# Fitting a nanobody to a helical face of Cas2

A surface that mixes charged and oily side chains is awkward to cover. A binder has to shield the nonpolar groups from water while leaving each charge either a partner or access to solvent. That was the problem on the type I-E CRISPR-associated endoribonuclease Cas2 from Pseudomonadota, where a largely helical site set aromatic and aliphatic residues among arginines and acids.

Target sequence: MSMTIVITRDVEDRYRGFLLSCMPELSPGVYASSNLSRGIRDRLWEVVSDWHSQLRRGSVSMIYEDKNQPSGLMVESVGAPAREIVDFDGFYVSLKRN

Starting nanobody (VHH): DVQLVESGGGLVQPGGSLRLSCAYSGSTSSIRTMDWYRQAPGKERELVAGIMYDPRTGADSTNYADSVKGRFTISRDSAKNTVYLQMNSLKPEDTAVYYCNAQTLDPRDYRRYWGQGTQVTVSS

In silico complex, binder last:
């Protein structure tokens, strides 16, 4: 029932081949599915983040709905600076963390 | 489950060649990737080469670590249930235990499988 999005940038071709087995590519490097279970989502992230730790090129982000987050979104990333979403006077803004 | 058996390691002079084999058996229909890793003494295990069926092209997709590009070739023979690593122009820095790795993506049972490894030693 919830949307999962994976965004890749400048990564090896194996990411595309792997993600396409589970998610359609909606535009170059952008994959989305509304029917991934939490278990499959977590496993997909485990695999791609492990690959990134070995291959060390480009970036991968996974975004999914999470009502417990200020924006309603959870963002997981490798190869990009960490971000924190905060409520600033009624607006959600993204802050770069160290 | 899935069983992986590596073979083909040994001692070779710099500039030499070896071909490693990884025979796989068992419940293999769910395997999504087949990779070679290596671990040298005192170093972390590192991915060397990988092969995966690419649904976009209908062919296998391969990846290589920068340190082995142009020297190593990964391939698969589905009829023999075997993945190969052809290693050419070997250097002392390639000395390591080489491990075969397979990964599945099953909605209820995600797993990684490892072989026991095969030693490759490049020395004059």
């Amino acid at each position: 029932m919830s949307m999962t999005i994976v965004i890749t940038r400048d990564v090896e071709d194996r990411y595309r081949g792997f993600l396409l087995s589970c998610m359609p590519e909606l535009s170059p490097g952008v994959y989305a599915s509304s029917n991934l279970s939490r278990g499959i989502r977590d496993r997909l992230w485990e695999v791609v983040s492990d690959w990134h730790s070995q291959l060390r090129r480009g970036s991968v982000s996974m975004i999914y709905e999470d009502k417990n987050q200020p924006s309603g979104l959870m963002v997981e990333s490798v190869g990009a600076p960490a971000r924190e979403i905060v409520d600033f006077d009624g607006f959600y803004v993204s802050l770069k963390r160290n | 489950d899935v069983q992986l058996v590596e073979s083909g390691g040994g001692l070779v002079q710099p500039g030499g060649s070896l071909r490693l084999s990884c025979a796989y058996s068992g419940s293999t229909s769910s395997i999504r990737t087949m990779d070679w890793y290596r671990q040298a003494p005192g170093k972390e295990r590192e991915l060397v080469a990988g092969i995966m069926y690419d649904p976009r092209t209908g062919a296998d997709s391969t990846n290589y670590a920068d340190s082995v590009k142009g020297r190593f070739t990964i391939s698969r023979d589905s009829a023999k249930n075997t993945v190969y690593l052809q290693m050419n122009s070997l250097k002392p820095e390639d000395t390591a235990v080489y491990y075969c790795n397979a990964q599945t993506l099953d909605p209820r049972d995600y797993r990684r499988y490892w072989g026991q490894g095969t030693q490759v030693t490049v020395s004059s």

Residues are numbered sequentially along each chain, without an antibody numbering scheme. All structures and outcomes here came from a structure prediction model, and real binding may differ. Each candidate was made from, and compared with, the best design so far, called the reference.

## The CDR loops along the helices

The first candidate combined Arg56Ser in CDR2 with Tyr110Arg in CDR3, and it ranked worse. Serine removed a positive charge from beside target Arg16 but gave up most of the packing against that residue and Leu20. The new Arg110 made a backbone hydrogen bond to target Arg43, yet lost the tyrosine's contact with target Val47 and brought like charges together. Either mutation could have been responsible.

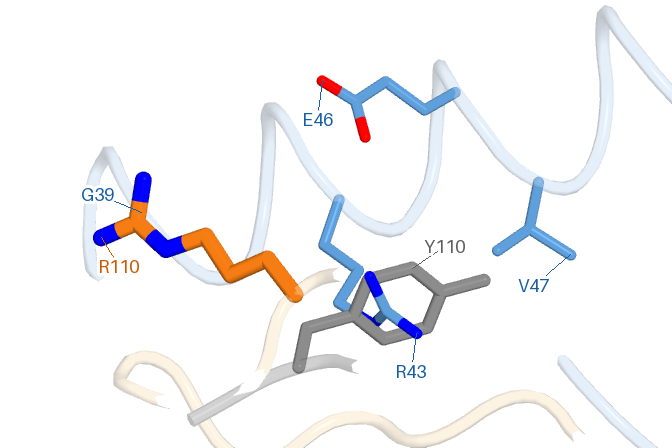
Tyr110Arg near target Arg43, Glu46 and Val47, with the old side chain in gray, the new one in orange and target residues in blue. Throughout, dashed lines are the polar contacts of just the one model drawn; some don't hold up in repeat predictions, and the text doesn't count them.

Leu105Phe, in CDR3, came out behind in the prediction. Leucine had rested against the nonpolar target residues Phe18, Cys22 and Leu44. The ring traded Leu44 for target Ile40, which binder Pro107 ceased to touch, suggesting that the extra bulk displaced part of its own loop.

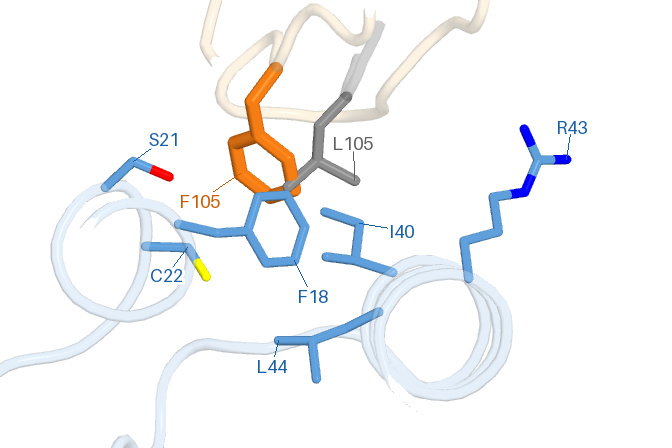
Leu105Phe among target Phe18, Cys22, Ile40 and Leu44.

Arg108Ala, also in CDR3, left the ranking essentially unchanged and was not kept. Neither side chain had a consistent contact with the target, so there was apparently little to lose.

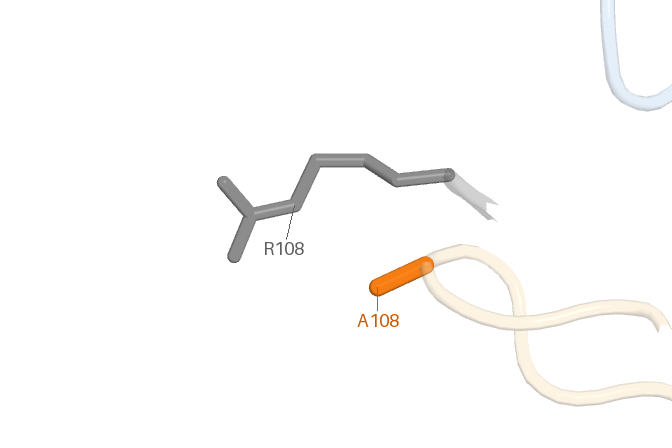
Arg108Ala, with no target residue close enough to be drawn.

For Gln103Ile in CDR3, the predicted effect was negative. Glutamine had only grazed target Val47 and Trp51, but with isoleucine the model could not place the nanobody reliably. Such faint contacts did not explain the result.

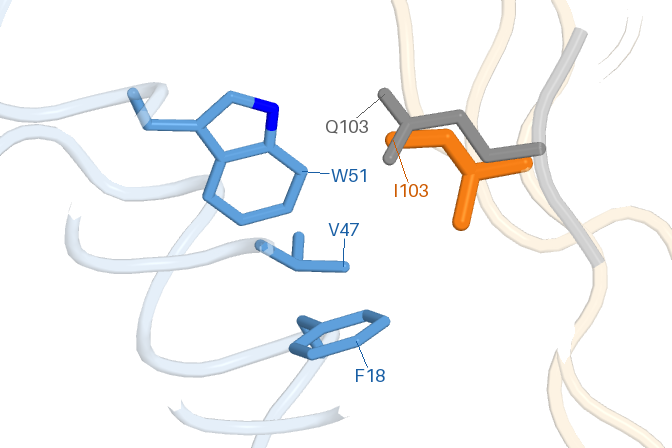
Gln103Ile beside target Phe18, Val47 and Trp51.

## Around target Arg14, Asp50 and Trp51

Thr33Lys in CDR1 ranked far worse. Threonine had lain against target Trp51, and the lysine variant had no dependable docking arrangement. A long, positive side chain was probably a poor match for a spot between that ring and target Arg14.

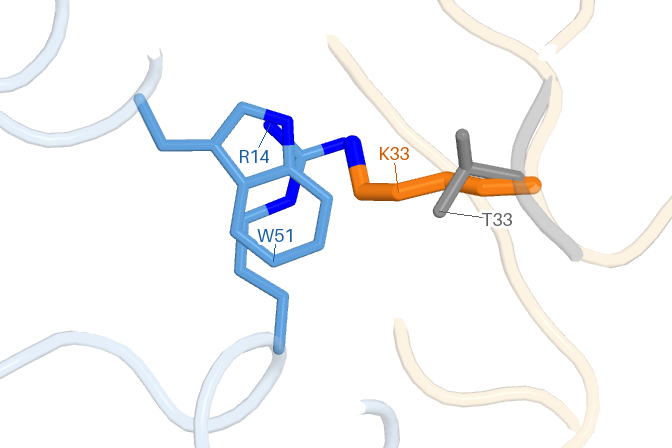
Thr33Lys laid onto the earlier design's pose, with target Arg14 and Trp51.

The CDR3 mutation Arg112Lys came out about level. Lysine preserved the salt bridge to target Asp50, which suggested that either positive side chain could serve. The starting design remained the reference.

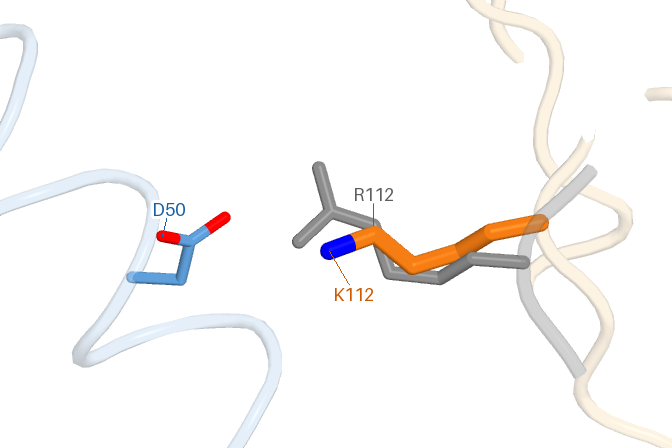
Arg112Lys next to target Asp50.

Met52Thr in CDR2 ranked better and became the reference. Methionine had reached target Gly17 and Phe18, whereas the shorter threonine sat against target Arg14.

Contacts also changed well beyond the mutation. Binder Gln103 gained a hydrogen bond to target Trp51, and binder Asn63 and Asp106 met target Leu55 and Ser21, respectively. Meanwhile binder Arg56, Pro107 and Tyr110 let go of target Arg16, Ile40 and Arg43, in that order. The smaller side chain seemed to let the whole nanobody settle differently.

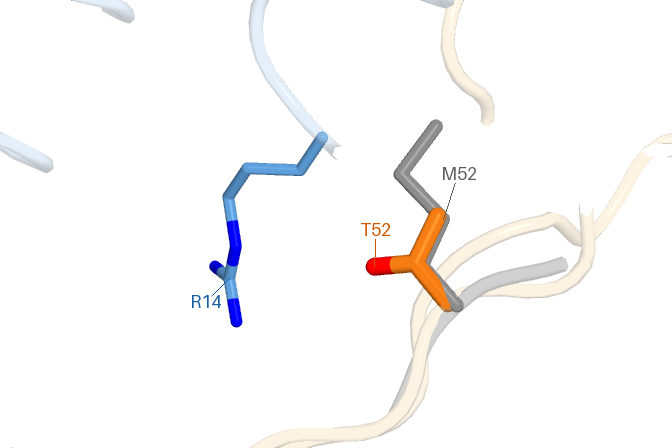
Met52Thr by target Arg14, with the old binder laid onto the new pose.

Thr33Ile and Leu105Phe together made the nanobody more likely to bind, by the model, and both were carried forward. In the shifted pose, Thr33 had only brushed target Arg14. Isoleucine pressed against both Arg14 and Trp51, plausibly because its hydrocarbon suited the arginine's aliphatic stem and the tryptophan's ring.

Binder Phe105 kept the leucine's contact with target Phe18 and added Arg14 and Gly17, while giving up Trp51 and a backbone hydrogen bond to Ser21. Binder Asp106 and Arg108 also parted from target Ser21 and Cys22. The gain could not be assigned to either mutation, since phenylalanine had been tried alone only in the earlier pose.

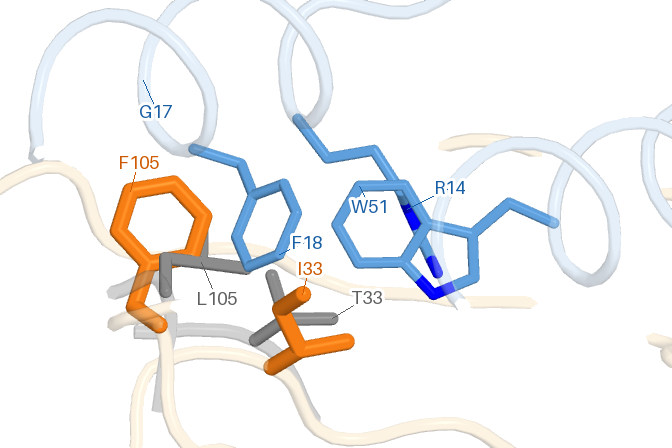
Leu105Phe and Thr33Ile with target Arg14, Gly17, Phe18 and Trp51.

Pairing Thr52Arg in CDR2 with Asp109Arg in CDR3 had a strongly negative predicted effect. The model found no trustworthy placement for this candidate. Thr52 had leaned on target Arg14 and Asp109 had skimmed target Arg43, so each mutation put an arginine near another. Repulsion was a reasonable explanation, though its source could not be isolated.

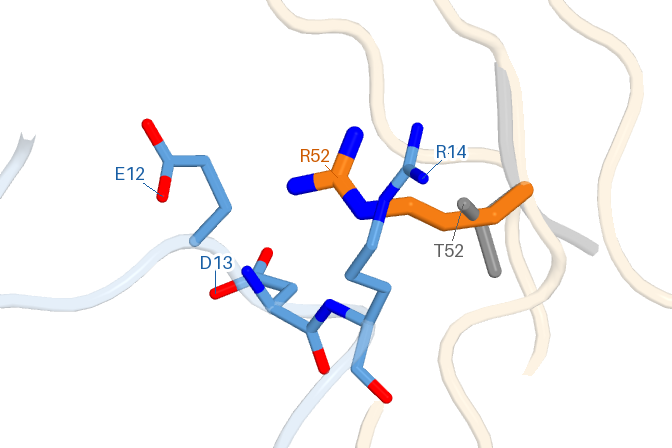
Thr52Arg laid onto the earlier design's pose, near target Glu12, Asp13 and Arg14.

Arg108Ala, tried on the current reference, made no appreciable difference and was set aside. By now Arg108 touched target Ile40 and made a backbone hydrogen bond to target Arg43. Alanine retained only the Ile40 contact, and binder Phe105 drew away from target Arg14. The lost interactions appeared dispensable.

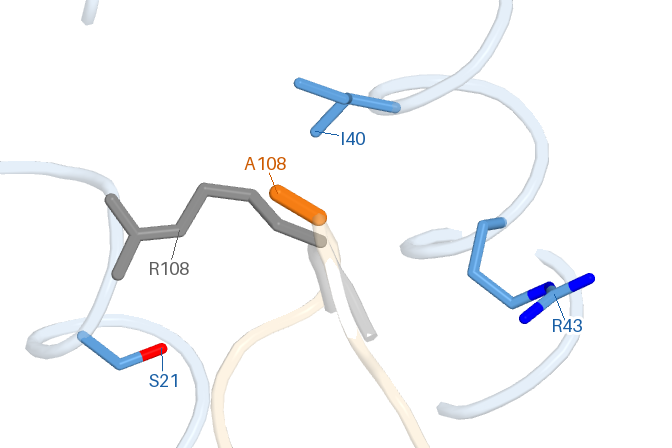
Arg108Ala with target Ser21, Ile40 and Arg43.

A candidate carrying Gly50Phe in CDR2 and Phe105Leu in CDR3 came out far behind. Glycine had scarcely reached target Arg14, while the new ring contacted target Glu12, Arg14 and Leu55. Leu105 stayed on target Gly17 and Phe18 and exchanged Arg14 for Trp51.

In the binder's framework, Leu47 lost both its packing and its backbone hydrogen bond with target Gln54, and Asn63 lost target Glu12. The ring at position 50 may have wedged the framework away, although it was never tested alone. A side chain can gain contacts of its own while the interface as a whole suffers.

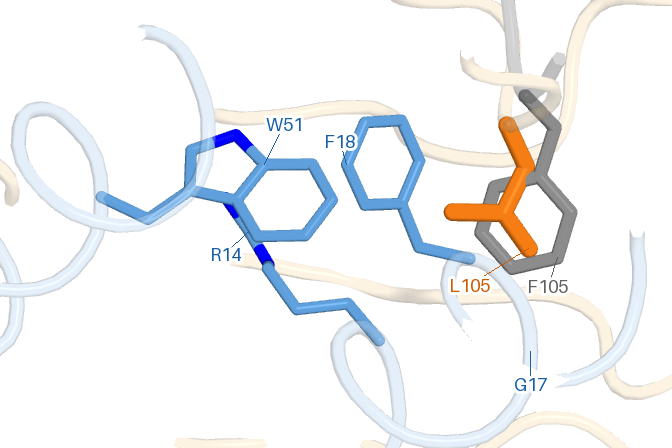
Phe105Leu amid target Arg14, Gly17, Phe18 and Trp51.

With Asp35Lys in CDR1, the nanobody was much less likely to bind, by the model. Aspartate had formed a salt bridge with target Arg14, and after the charge reversal no reliable complex emerged. An attraction had presumably become a repulsion.

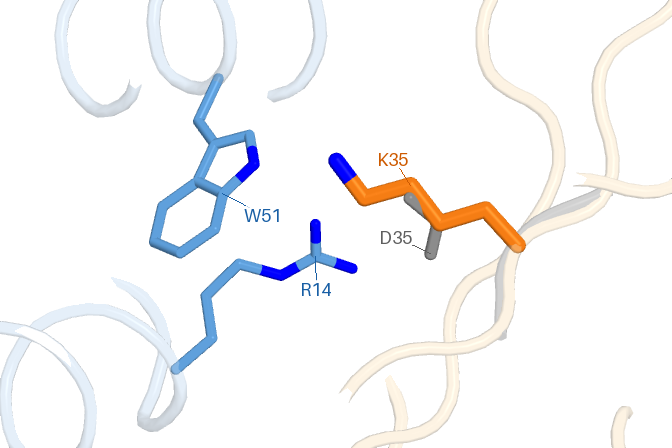
Asp35Lys laid onto the earlier design's pose, beside target Arg14 and Trp51.

Asp35Tyr combined with Thr52Val ranked far worse, leaving the reference as it was. Both original residues had engaged target Arg14, and the variant's placement was too uncertain to interpret. Because valine is close to threonine in shape, the missing acid was the likelier cause. That reading agreed with Asp35Lys, but a cost from valine could not be excluded.

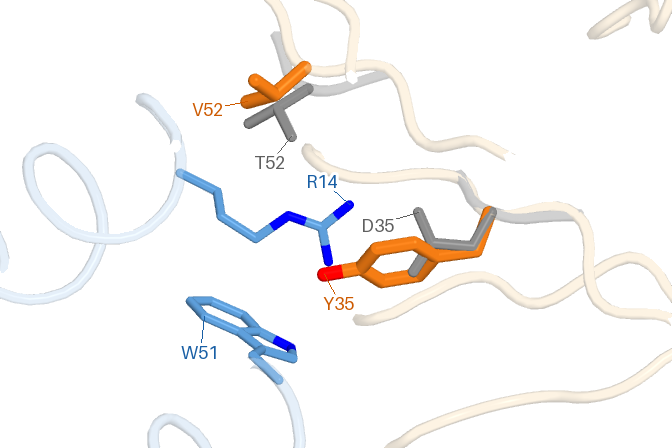
Thr52Val and Asp35Tyr laid onto the earlier design's pose, with target Arg14 and Trp51.

## The stretch from target Gly17 to Cys22

The predicted effect of Arg56Tyr in CDR2 was neutral, and arginine stayed. Both side chains lay against target Leu20, so this contact seemed to need some nonpolar surface more than a charge.

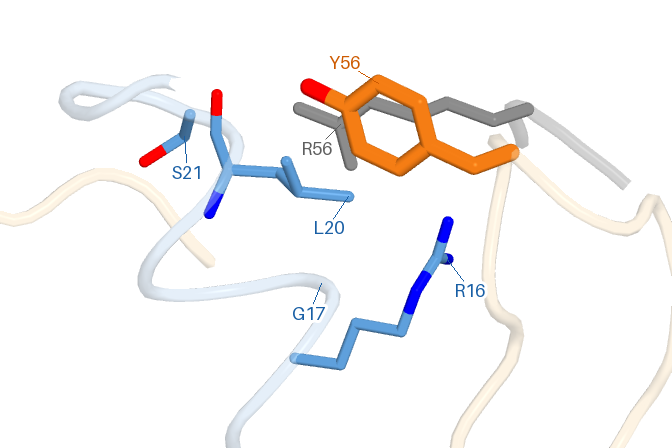
Arg56Tyr near target Arg16, Gly17, Leu20 and Ser21.

Ile33Val with Phe105Leu ranked about the same as the reference and was not adopted. Valine held on to target Arg14 but no longer reached Trp51. Leu105 left Arg14, picked up Trp51 and made a backbone hydrogen bond to target Ser21, while binder Asn63 lost target Leu55. The gains and losses may have cancelled, with both Arg14 and Trp51 still covered.

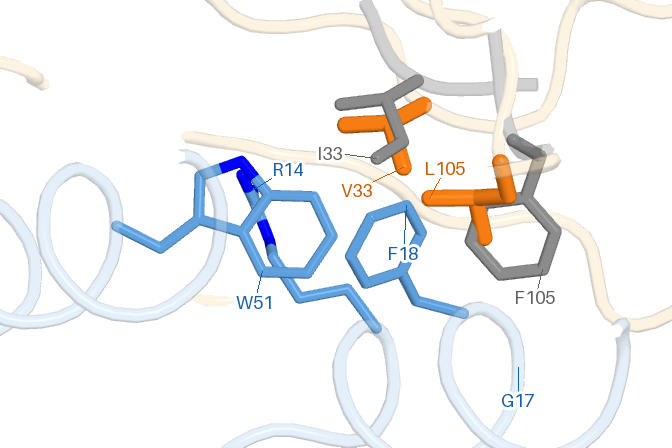
Phe105Leu and Ile33Val among target Arg14, Gly17, Phe18 and Trp51.

Phe105Gly came out ahead in the prediction and became the reference. The ring had covered target Arg14, Gly17 and Phe18, whereas glycine made only glancing contact with Gly17, Phe18 and Ser21. The gains were next door, where binder Asp106 returned to target Ser21 and binder Arg108 to target Cys22. Glycine has no side chain and permits unusual backbone angles, so it may have let the rest of CDR3 fit the surface better.

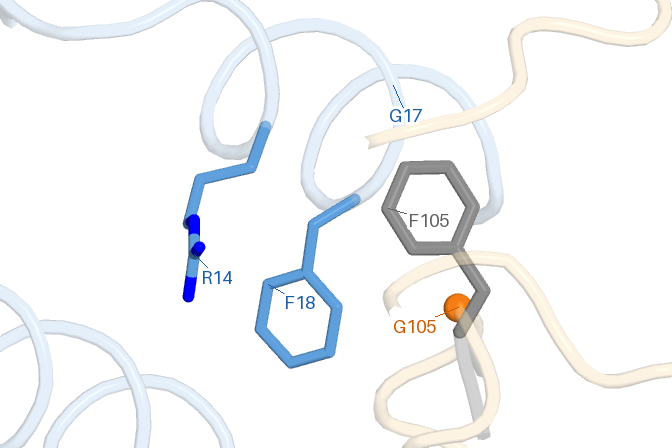
Phe105Gly beside target Arg14, Gly17 and Phe18.

Further along CDR3, Pro107His ranked worse and was dropped. Proline had nestled against target Phe18, Cys22 and Leu44. Histidine hydrogen-bonded to target Ser21 and touched Cys22 and Ile40, but abandoned Phe18 and Leu44. Binder Arg108 also lost its hydrogen bond to the Ser21 backbone and its contact with Cys22. The new polar bonds apparently could not replace proline's nonpolar fit, or perhaps its stiffening of the loop.

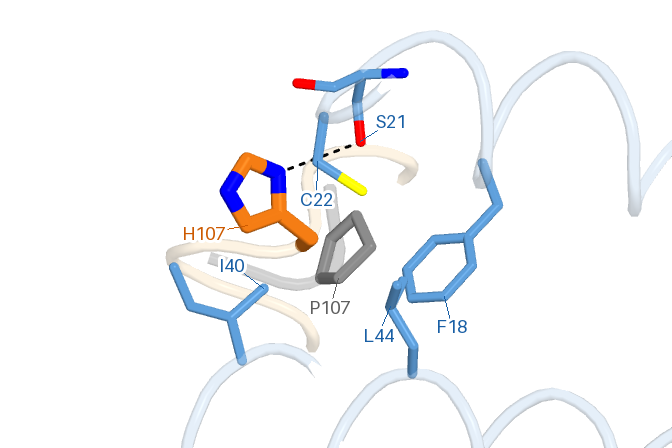
Pro107His with target Phe18, Ser21, Cys22, Ile40 and Leu44.

Asp106Asn, in the same loop, finished roughly even with the reference and was not retained. The amide sat against target Ser21 as the acid had. Binder Gly105 gained a backbone hydrogen bond to that serine, while binder Arg108 lost its interactions with target Ser21 and Cys22. The negative charge at position 106 seemed unnecessary.

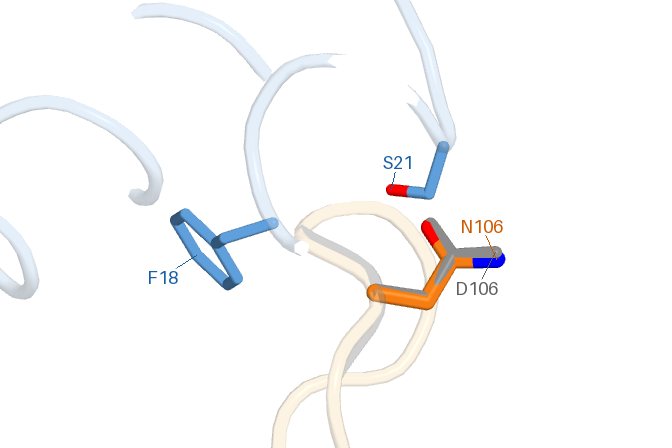
Asp106Asn next to target Phe18 and Ser21.

## The interface as a whole

The best design was the reference established by Phe105Gly. It differed from the start by Thr33Ile, Met52Thr and Leu105Gly, ranked far better than the starting nanobody, and had a confidently predicted interface.

Final sequence: DVQLVESGGGLVQPGGSLRLSCAYSGSTSSIRIMDWYRQAPGKERELVAGITYDPRTGADSTNYADSVKGRFTISRDSAKNTVYLQMNSLKPEDTAVYYCNAQTGDPRDYRRYWGQGTQVTVSS

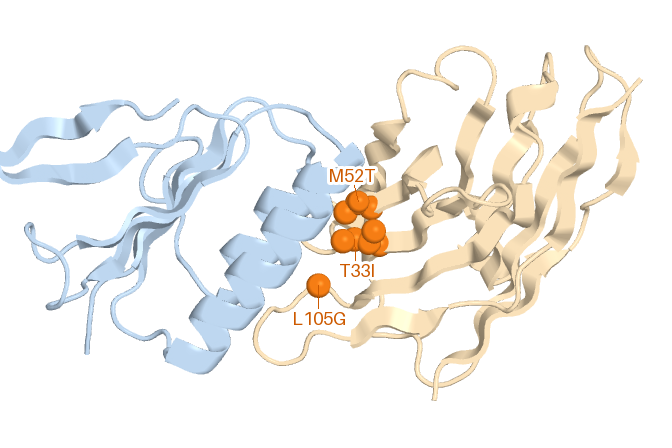
The whole final complex, with the target in pale blue, the binder in pale orange and the side chains that differ from the start as orange spheres.

Around target Arg14, the predictions favored an acid at binder position 35 for the salt bridge, a compact threonine at 52, and a branched nonpolar residue at 33, where isoleucine also reached target Trp51. Every candidate with lysine or arginine at one of these positions fell far behind. So did the one with a ring at position 50, which lost the framework contact between binder Leu47 and target Gln54.

Along CDR3, the model preferred glutamine to isoleucine at 103, where it ended up hydrogen-bonded to target Trp51. It favored glycine over phenylalanine at 105, and proline over histidine at 107, against target Phe18, Cys22 and Leu44. Binder Tyr110 covered target Phe18 and Val47, and either arginine or lysine at 112 paired with target Asp50. Binder positions 56, 106 and 108 tolerated the single mutations tried.

Overall, the predictions favored a binder that answered the target's charges with opposite ones and covered its nonpolar patch closely. They argued against positive charge near target Arg14, and against added bulk or hydrogen bonds that cost the framework or the tip of CDR3 its packing.